# Antibody substitutions against a Cro/Cl family transcriptional regulator

The target was a Cro/Cl family transcriptional regulator: MRNNLKYYRELRGLTTRELAKRSRVSQAHIVFIEQEKRAPTIPIARRIAKALDCELDEIFPEEYEHLKI

The starting antibody Fv, numbered sequentially along each chain, was: VH: EVQLVESGGGLVQPGGSLRLSCAASGFTFSDYEINWVRQAPGKGLEWVANILPSRGSTYYVDSVRGRFTISRDNAKNSLYLQMNSLRAEDTAVYYCARAKTERRGRFSPYMEYWGQGTLVTVSS VL: DIQMTQSPSTLSASVGDRVTITCRASQSVSKWVAWYQQKPRKAPKLLIYKASNLQSGVPSRFSGSGSGTEFTLTISSLQPDDFATYYCQQILSPPHTFGGGTKVEIK

This is the structural model for those sequences.
Amino acid sequence: MRNNLKYYRELRGLTTRELAKRSRVSQAHIVFIEQEKRAPTIPIARRIAKALDCELDEIFPEEYEHLKI
Amino acid sequence: EVQLVESGGGLVQPGGSLRLSCAASGFTFSDYEINWVRQAPGKGLEWVANILPSRGSTYYVDSVRGRFTISRDNAKNSLYLQMNSLRAEDTAVYYCARAKTERRGRFSPYMEYWGQGTLVTVSS
Amino acid sequence: DIQMTQSPSTLSASVGDRVTITCRASQSVSKWVAWYQQKPRKAPKLLIYKASNLQSGVPSRFSGSGSGTEFTLTISSLQPDDFATYYCQQILSPPHTFGGGTKVEIK
């Protein structure tokens, strides 16, 4: 599953641990998403996008672009 | 005033090396993504590489991966492009470009400020 | 990599004309497109970001639209200062590919 999570997290200057704290999503789950091993649920994707100050379709352009926040 | 000034261009033989510099002023250099973009004579723009702030992650176009290295020295407010194994198709004006500030603490990869470029010619 | 295909490559127009330039992405880039203007021997200048947002200091005759794979730059009434080459760029993800450019020339 392709996504841009690693790129946008690094653009905001956050470690996976810092993003986990801000998004209240486990660090392990964030690592899985970045490794493209799992797609997040819609609620988890929204929490990640909010924590990065990003729109869903910056991070998940092909999966969630119709669900703009 | 934001300024970006490229230097280090010149004539070089195929297989040679060259190091480009971009001197930055007027902003907190360490906070920004900086890019190299090139333009062959009479041709369009080609994105080459970037370096992100914080952890310094780098990205490259495939045609230069393994040959070019982007780096930054935040203490000197300088961006570098080390170019090795140069080829004729690397002949271009090379620009450095800084990402846009959308609001305090948010930067995006739109290239808001550009230098005036430095010419690299790779020729026998 | 995401390909950006720009058309036309050259466009002849007169002052006062409405000019439209098109850019097509090989896959969805949502609204994450920029437009640049470049005059001979000068660095590019950012015109539009996020497909439709006008950069500060850019005249209001410039506008952008589109989402997904198809994007347009429009100049509502061409002025002498607008004869230049225009580039689209996707900024969704690296490599941040440019379109091939559209040269706008005096008819």
């Amino acid at each position: 599953m392709r996504n841009n999570l690693k790129y946008y997290r690094e653009l905001r200057g956050l470690t996976t641990r810092e993003l986990a704290k801000r998004s209240r999503v486990s660090q392990a789950h964030i690592v899985f998403i970045e490794q493209e091993k799992r797609a997040p649920t819609i609620p988890i994707a929204r929490r990640i996008a909010k924590a990065l100050d990003c729109e869903l379709d910056e991070i998940f352009p092909e999966e969630y672009e119709h669900l703009k926040i | 005033e934001v300024q970006l000034v490229e230097s280090g261009g010149g004539l070089v033989q195929p297989g040679g090396s060259l190091r480009l510099s971009c001197a930055a002023s007027g902003f907190t250099f360490s906070d920004y993504e900086i890019n190299w973009v090139r333009q062959a004579p009479g041709k369009g723009l080609e994105w080459v590489a970037n370096i992100l702030p914080s952890r310094g992650s780098t990205y490259y176009v495939d045609s230069v991966r393994g040959r070019f290295t982007i780096s930054r020295d935040n203490a000197k407010n300088s961006l570098y492009l080390q170019m090795n194994s140069l080829r004729a198709e690397d002949t271009a004006v090379y620009y450095c470009a800084r990402a846009k500030t959308e609001r305090r603490g948010r930067f995006s990869p739109y290239m808001e400020y550009w230098g005036q470029g430095t010419l690299v010619t790779v020729s026998s | 990599d995401i390909q950006m295909t720009q058309s036309p490559s050259t466009l002849s127009a007169s002052v006062g004309d409405r000019v439209t330039i098109t850019c097509r992405a090989s896959q969805s880039v949502s609204k994450w497109v920029a437009w640049y203007q470049q005059k001979p021997r000068k660095a590019p200048k950012l015109l539009i970001y996020k497909a439709s947002n006008l950069q500060s200091g850019v005249p209001s005759r410039f506008s952008g639209s589109g989402s997904g794979t198809e994007f347009t730059l429009t100049i509502s009434s061409l002025q002498p200062d607008d004869f230049a080459t225009y580039y689209c760029q996707q900024i969704l993800s690296p490599p941040h590919t440019f379109g091939g450019g559209t040269k706008v020339e005096i008819k």

All structures and binding outcomes here were computed, not measured.

## CDR-H2 and its neighbours

Trial 1 changed heavy arginine 55 to proline, heavy tyrosine 59 to aspartate and light proline 94 to asparagine, and ranked about level with the start. Heavy residue 55 traded target Thr15 for Glu10, while the other two lost their contacts. New heavy-chain packing against target Tyr7 and Leu11 may have compensated. The starting design was kept.

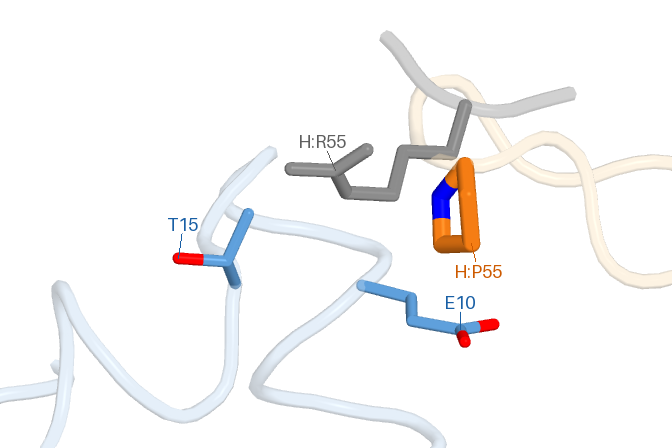
Heavy arginine 55 to proline near target Glu10 and Thr15, with the old side chain gray, the new orange and the target blue. Each close-up shows one of several predicted models, with close polar atoms joined by dashes; the text goes by what most predictions agree on, which may be fewer bonds.

Trial 2 combined heavy leucine 52 to tryptophan, heavy phenylalanine 107 to leucine, light serine 30 to asparagine and light histidine 96 to tyrosine. It ranked far lower and could not be placed reliably on the target. Heavy Leu52 and light His96 had both rested against target Tyr7, so larger rings may have crowded it.

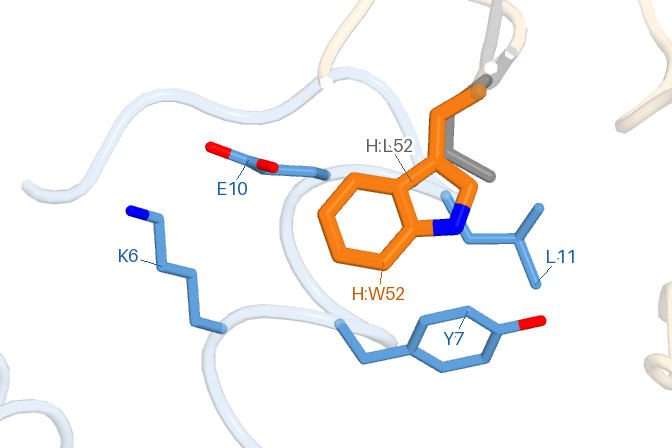
Heavy leucine 52 to tryptophan, with target Tyr7, Glu10 and Leu11.

## CDR-L1 and CDR-L3

Trial 3, light serine 28 to leucine with light tryptophan 32 to asparagine, was expected to be a stronger binder and became the best design so far. Light Leu28 replaced a hydrogen bond to target Glu65 with packing along Glu62 and Glu65. Light Asn32 gave up the tryptophan's packing but kept its hydrogen bond to the target Asp57 backbone. A small amide may suit this acidic surface better, though neither substitution was tested alone.

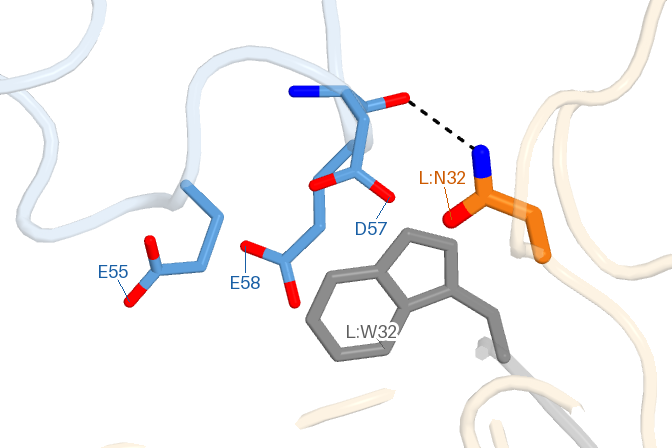
Light tryptophan 32 to asparagine, with target Glu55, Asp57 and Glu58.

Trial 4 added heavy serine 54 to alanine, heavy tyrosine 110 to proline and light serine 93 to isoleucine. The ranking hardly moved, and none was retained. Light Ile93 settled against target Asn4, while the two heavy positions stayed peripheral. Heavy Glu33 lost its hydrogen bond to target Tyr7 without evident net cost.

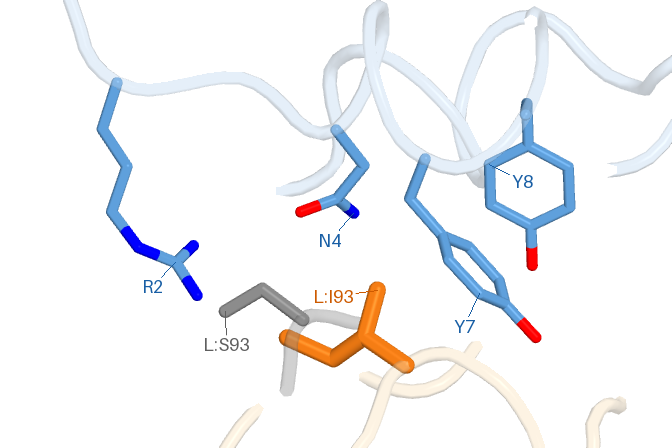
Light serine 93 to isoleucine, with target Arg2, Asn4, Tyr7 and Tyr8.

## Around target Tyr7 and Tyr8

Trial 5 changed heavy glutamate 33 to tyrosine, serine 54 to aspartate and glutamate 102 to glutamine, giving what was expected to be a much weaker binder. Heavy Gln102 removed a negative charge near target Glu58, but heavy Tyr33 exchanged the Tyr7 hydrogen bond for contact with target Leu11. CDR-H3 also lost links to target Asp53 and Arg12, suggesting a disturbed loop.

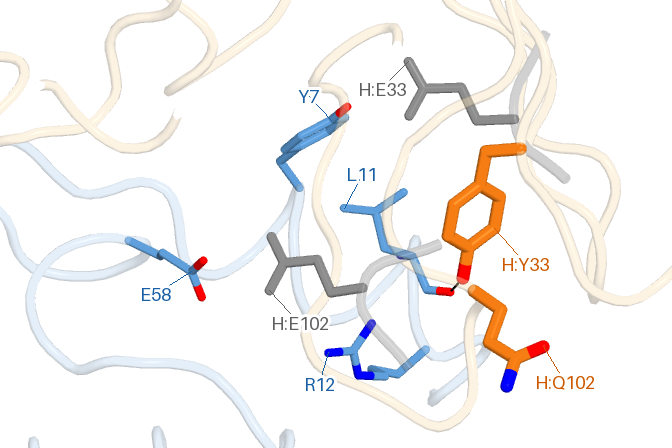
Heavy glutamate 33 to tyrosine and glutamate 102 to glutamine, with target Tyr7, Leu11 and Glu58.

In trial 6, heavy proline 109 to methionine, light lysine 31 to arginine and light isoleucine 91 to leucine left the ranking essentially unchanged and were set aside. Light Arg31 formed salt bridges with target Glu55 and Asp57, and heavy Met109 reached target Tyr8 as well as Tyr7. The contacts did not explain the lack of gain.

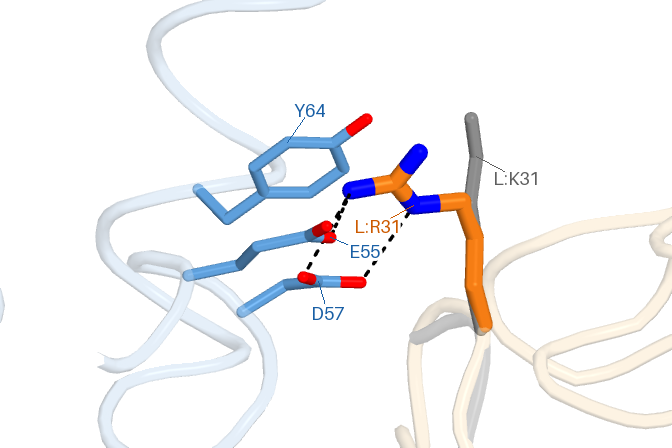
Light lysine 31 to arginine, with target Glu55, Asp57 and Tyr64.

Trial 7 brought together heavy leucine 52 to arginine, heavy proline 109 to glycine, light leucine 92 to phenylalanine and light histidine 96 to tyrosine. It ranked far lower, with no dependable binding arrangement. Three of the replaced residues had lain against target Tyr7, so that ring's surroundings were plausibly disrupted.

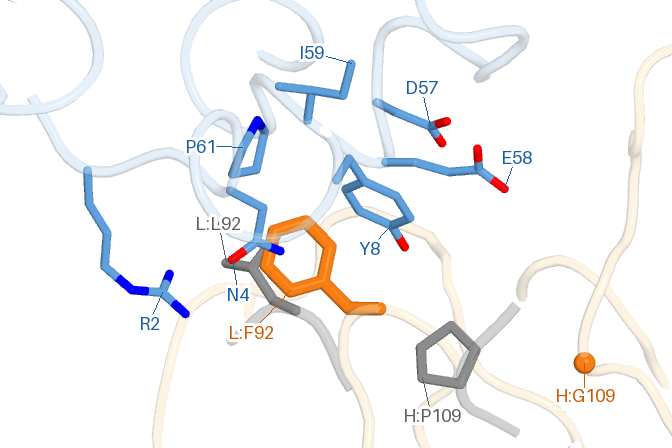
Light leucine 92 to phenylalanine and heavy proline 109 to glycine, with target Asn4, Tyr8 and Pro61.

Trial 8 changed heavy glutamate 33 to arginine, heavy phenylalanine 107 to tryptophan, light leucine 28 to valine and light histidine 96 to isoleucine. This was expected to be a much weaker binder, and its placement was uncertain. Reversing a charge and removing the histidine, both beside target Tyr7, were possible causes.

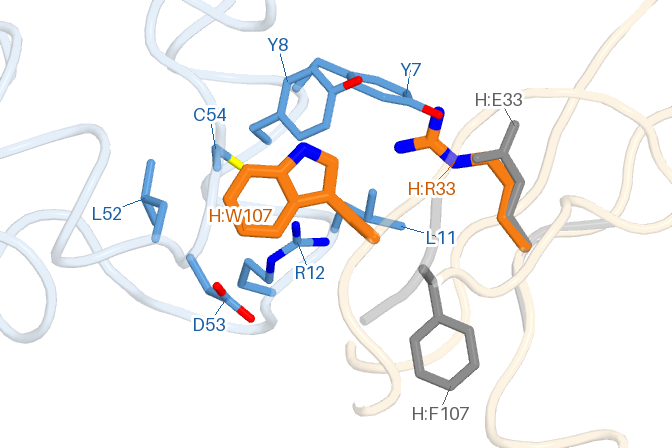
Heavy phenylalanine 107 to tryptophan and glutamate 33 to arginine, overlaid on the earlier design's pose, with target Tyr7, Leu11 and Arg12.

## The acidic patch and the heavy-chain flank

Trial 9 combined heavy arginine 103 to valine with light leucine 28 to serine, asparagine 32 to tyrosine and leucine 92 to isoleucine. It ranked lower. Heavy Val103 could not keep the salt bridge to target Asp53, and light Ser28 only grazed target Glu62 and Glu65. These losses perhaps outweighed light Tyr32's packing against target Asp57 and Glu58.

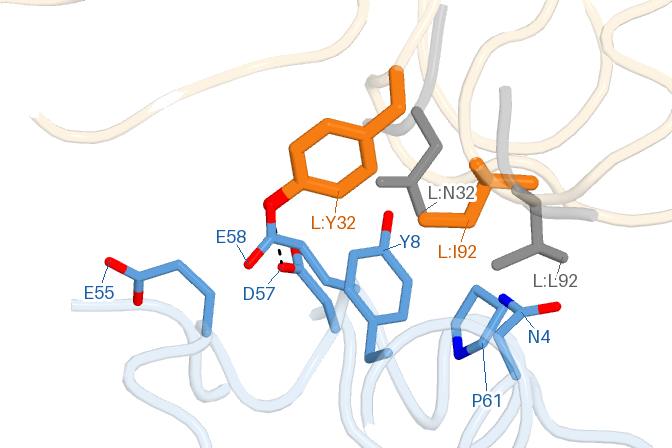
Light leucine 92 to isoleucine and asparagine 32 to tyrosine, with target Asn4, Asp57, Glu58 and Pro61.

With heavy serine 57 to threonine, light serine 30 to asparagine and light serine 93 to leucine, trial 10 was expected to be a weaker binder. Heavy Thr57 preserved the contacts with target Glu10, and light Leu93 reached target Arg2 and Asn4. However, light residues 30, 67 and 68 lost their hydrogen bonds to target Glu65, a possible reason for the decline.

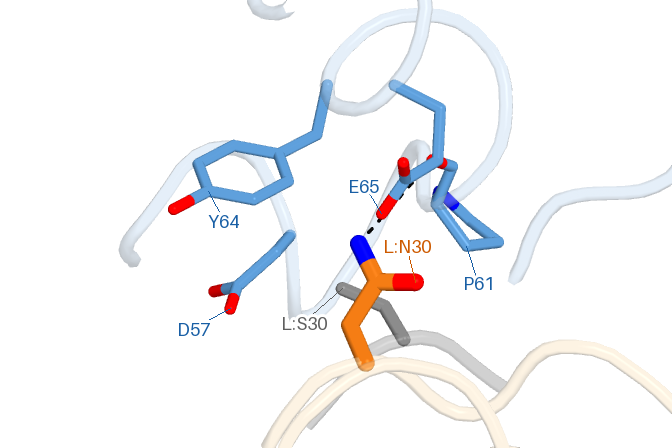
Light serine 30 to asparagine, with target Asp57, Pro61 and Glu65.

Trial 11 changed heavy glutamate 33 to tyrosine, leucine 52 to valine and glutamate 102 to serine, plus light proline 94 to threonine. It ranked far lower. Heavy Val52 fell short of target Leu11, which heavy Tyr33 now touched, and light Thr94 only brushed target Tyr7. CDR-H3 lost the same Asp53 and Arg12 links as in trial 5, casting suspicion on the shared tyrosine substitution.

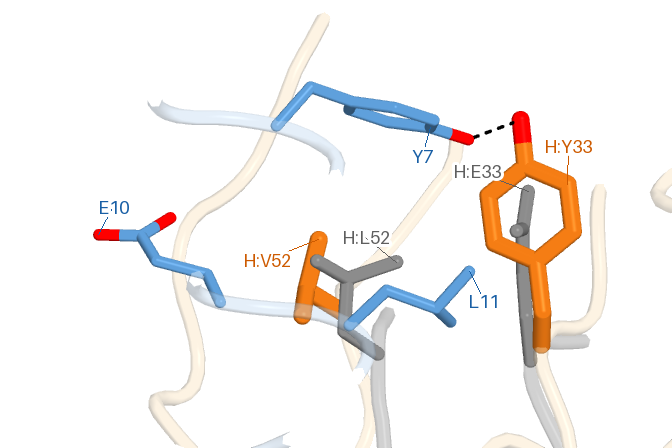
Heavy leucine 52 to valine and glutamate 33 to tyrosine, with target Tyr7, Glu10 and Leu11.

Trial 12, heavy serine 54 to alanine with light serine 30 to aspartate and leucine 92 to tyrosine, was expected to be a much weaker binder. Heavy Ala54 and light Tyr92 kept their predecessors' contacts. Light Asp30, however, put a negative charge beside target Asp57 and Glu65, and light-chain contacts with Glu65 fell away. Repulsion seemed the likeliest cause.

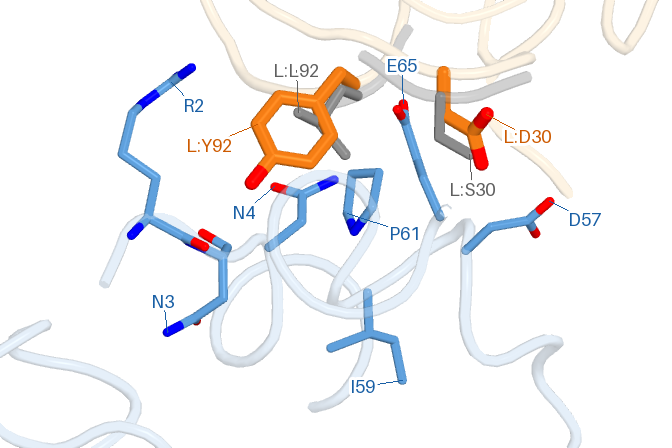
Light leucine 92 to tyrosine and serine 30 to aspartate, with target Asn4, Asp57, Pro61 and Glu65.

Trial 13 paired heavy proline 109 to threonine with light leucine 28 to asparagine and ranked far lower. Heavy Thr109 scarcely met target Tyr7, light Asn28 merely skimmed target Glu62 and Glu65, and hydrogen bonds to Glu65 disappeared. Polar side chains apparently could not replace the nonpolar packing.

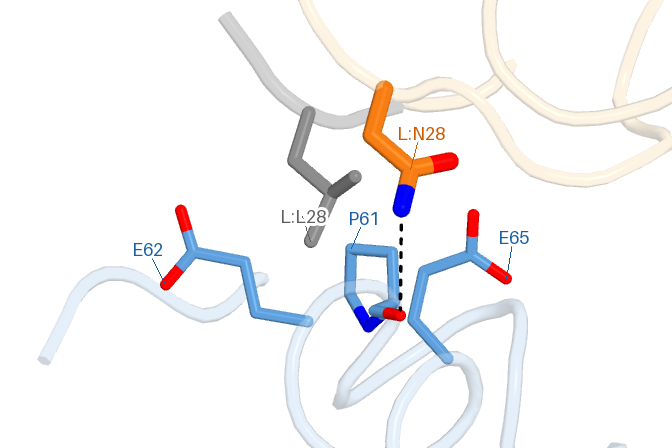
Light leucine 28 to asparagine, with target Pro61, Glu62 and Glu65.

## Around target Glu10 and Glu58

Trial 14 changed heavy serine 54 to alanine, heavy arginine 55 to serine, light isoleucine 91 to tyrosine and light leucine 92 to isoleucine. It ranked higher, replacing trial 3 as the best design so far. Heavy Ser55 gave up target Gly13 and Glu18 to lie against Glu10 and hydrogen-bond its backbone. Light Ile92 shifted from target Asn4 towards Tyr8 and Glu58, and light Asn32 gained hydrogen bonds to both. Heavy Ala54 and light Tyr91 made little contact. The benefit may have been collective, since light Ile92 had also appeared in trial 9.

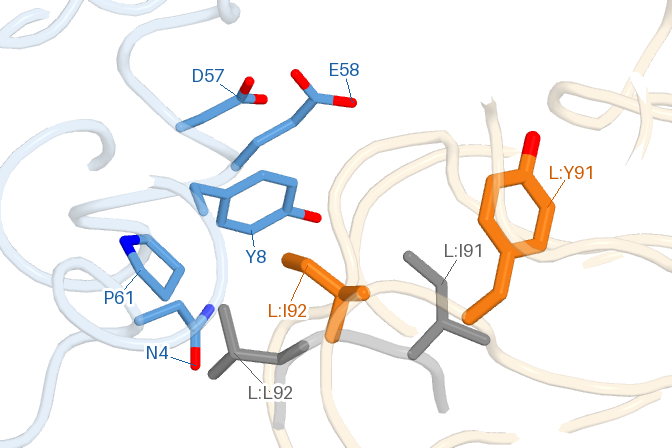
Light leucine 92 to isoleucine and isoleucine 91 to tyrosine, with target Asn4, Tyr8 and Glu58.

Trial 15 introduced heavy leucine 52 to tryptophan, heavy tyrosine 59 to phenylalanine and light serine 93 to threonine, and was expected to be a much weaker binder. Heavy Trp52 retained only target Leu11, heavy Phe59 lacked the hydroxyl that had bonded target Glu10, and heavy Ser55 and Ser57 lost Glu10 contacts too. That loosening probably outweighed light Thr93's packing against target Asn4.

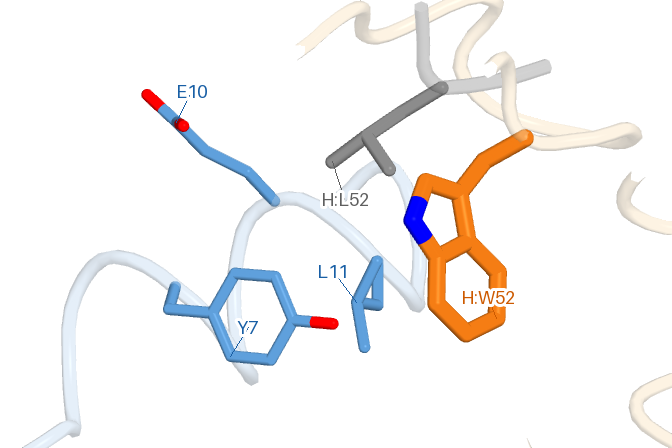
Heavy leucine 52 to tryptophan, with target Tyr7, Glu10 and Leu11.

Trial 16 changed heavy serine 57 to alanine, lysine 100 to serine and tyrosine 110 to proline. It ranked higher and was kept. Heavy Ala57 still lay against target Glu10 but lost the hydrogen bond, and the other two positions had no lasting target contact before or after. Heavy Arg106 no longer sat near target Arg12, so a reshaped CDR-H3 may have eased repulsion.

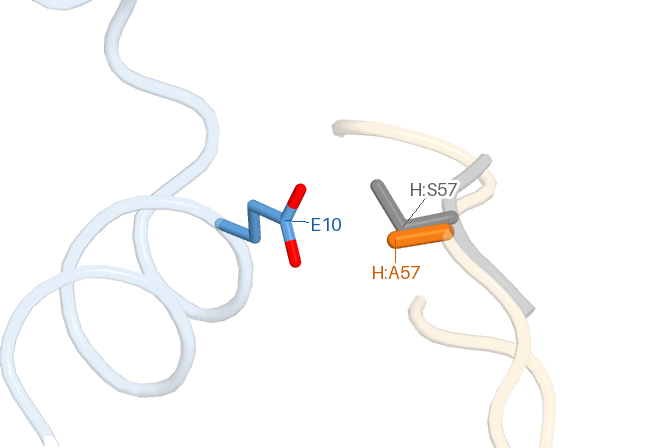
Heavy serine 57 to alanine, with target Glu10.

## The whole interface

The overall best design carried the substitutions of trials 3, 14 and 16 and ranked far higher than the start, with a confidently predicted interface: VH: EVQLVESGGGLVQPGGSLRLSCAASGFTFSDYEINWVRQAPGKGLEWVANILPASGATYYVDSVRGRFTISRDNAKNSLYLQMNSLRAEDTAVYYCARASTERRGRFSPPMEYWGQGTLVTVSS VL: DIQMTQSPSTLSASVGDRVTITCRASQLVSKNVAWYQQKPRKAPKLLIYKASNLQSGVPSRFSGSGSGTEFTLTISSLQPDDFATYYCQQYISPPHTFGGGTKVEIK

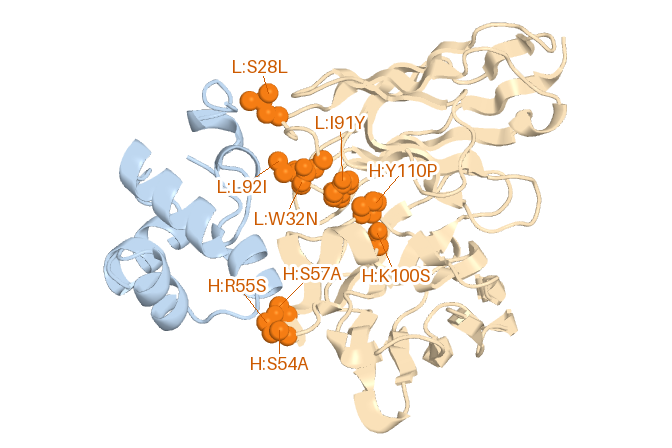
The final complex, with the target pale blue, the binder pale orange and side chains that differ from the start as orange spheres.

The predictions favored a close fit around target Tyr7, Glu10 and Leu11, supplied by heavy Leu52 and Tyr59, small residues at heavy 55 and 57, and light Pro94 and His96. Along the acidic surface, they favored small, neutral hydrogen-bonding residues at light 30 and 32, aliphatic ones at light 28 and 92, and salt bridges from heavy Arg106 and light Lys50 to target Glu55 and Glu58, respectively.

They disfavored negative charge at light 30, smaller or polar replacements for light Leu28, and bulky residues at heavy 33. Every variant replacing heavy Leu52 or light His96 ranked far lower, whereas heavy Tyr59 and light Pro94 were once replaced without net loss. Because substitutions always came in groups, these preferences remained inferences.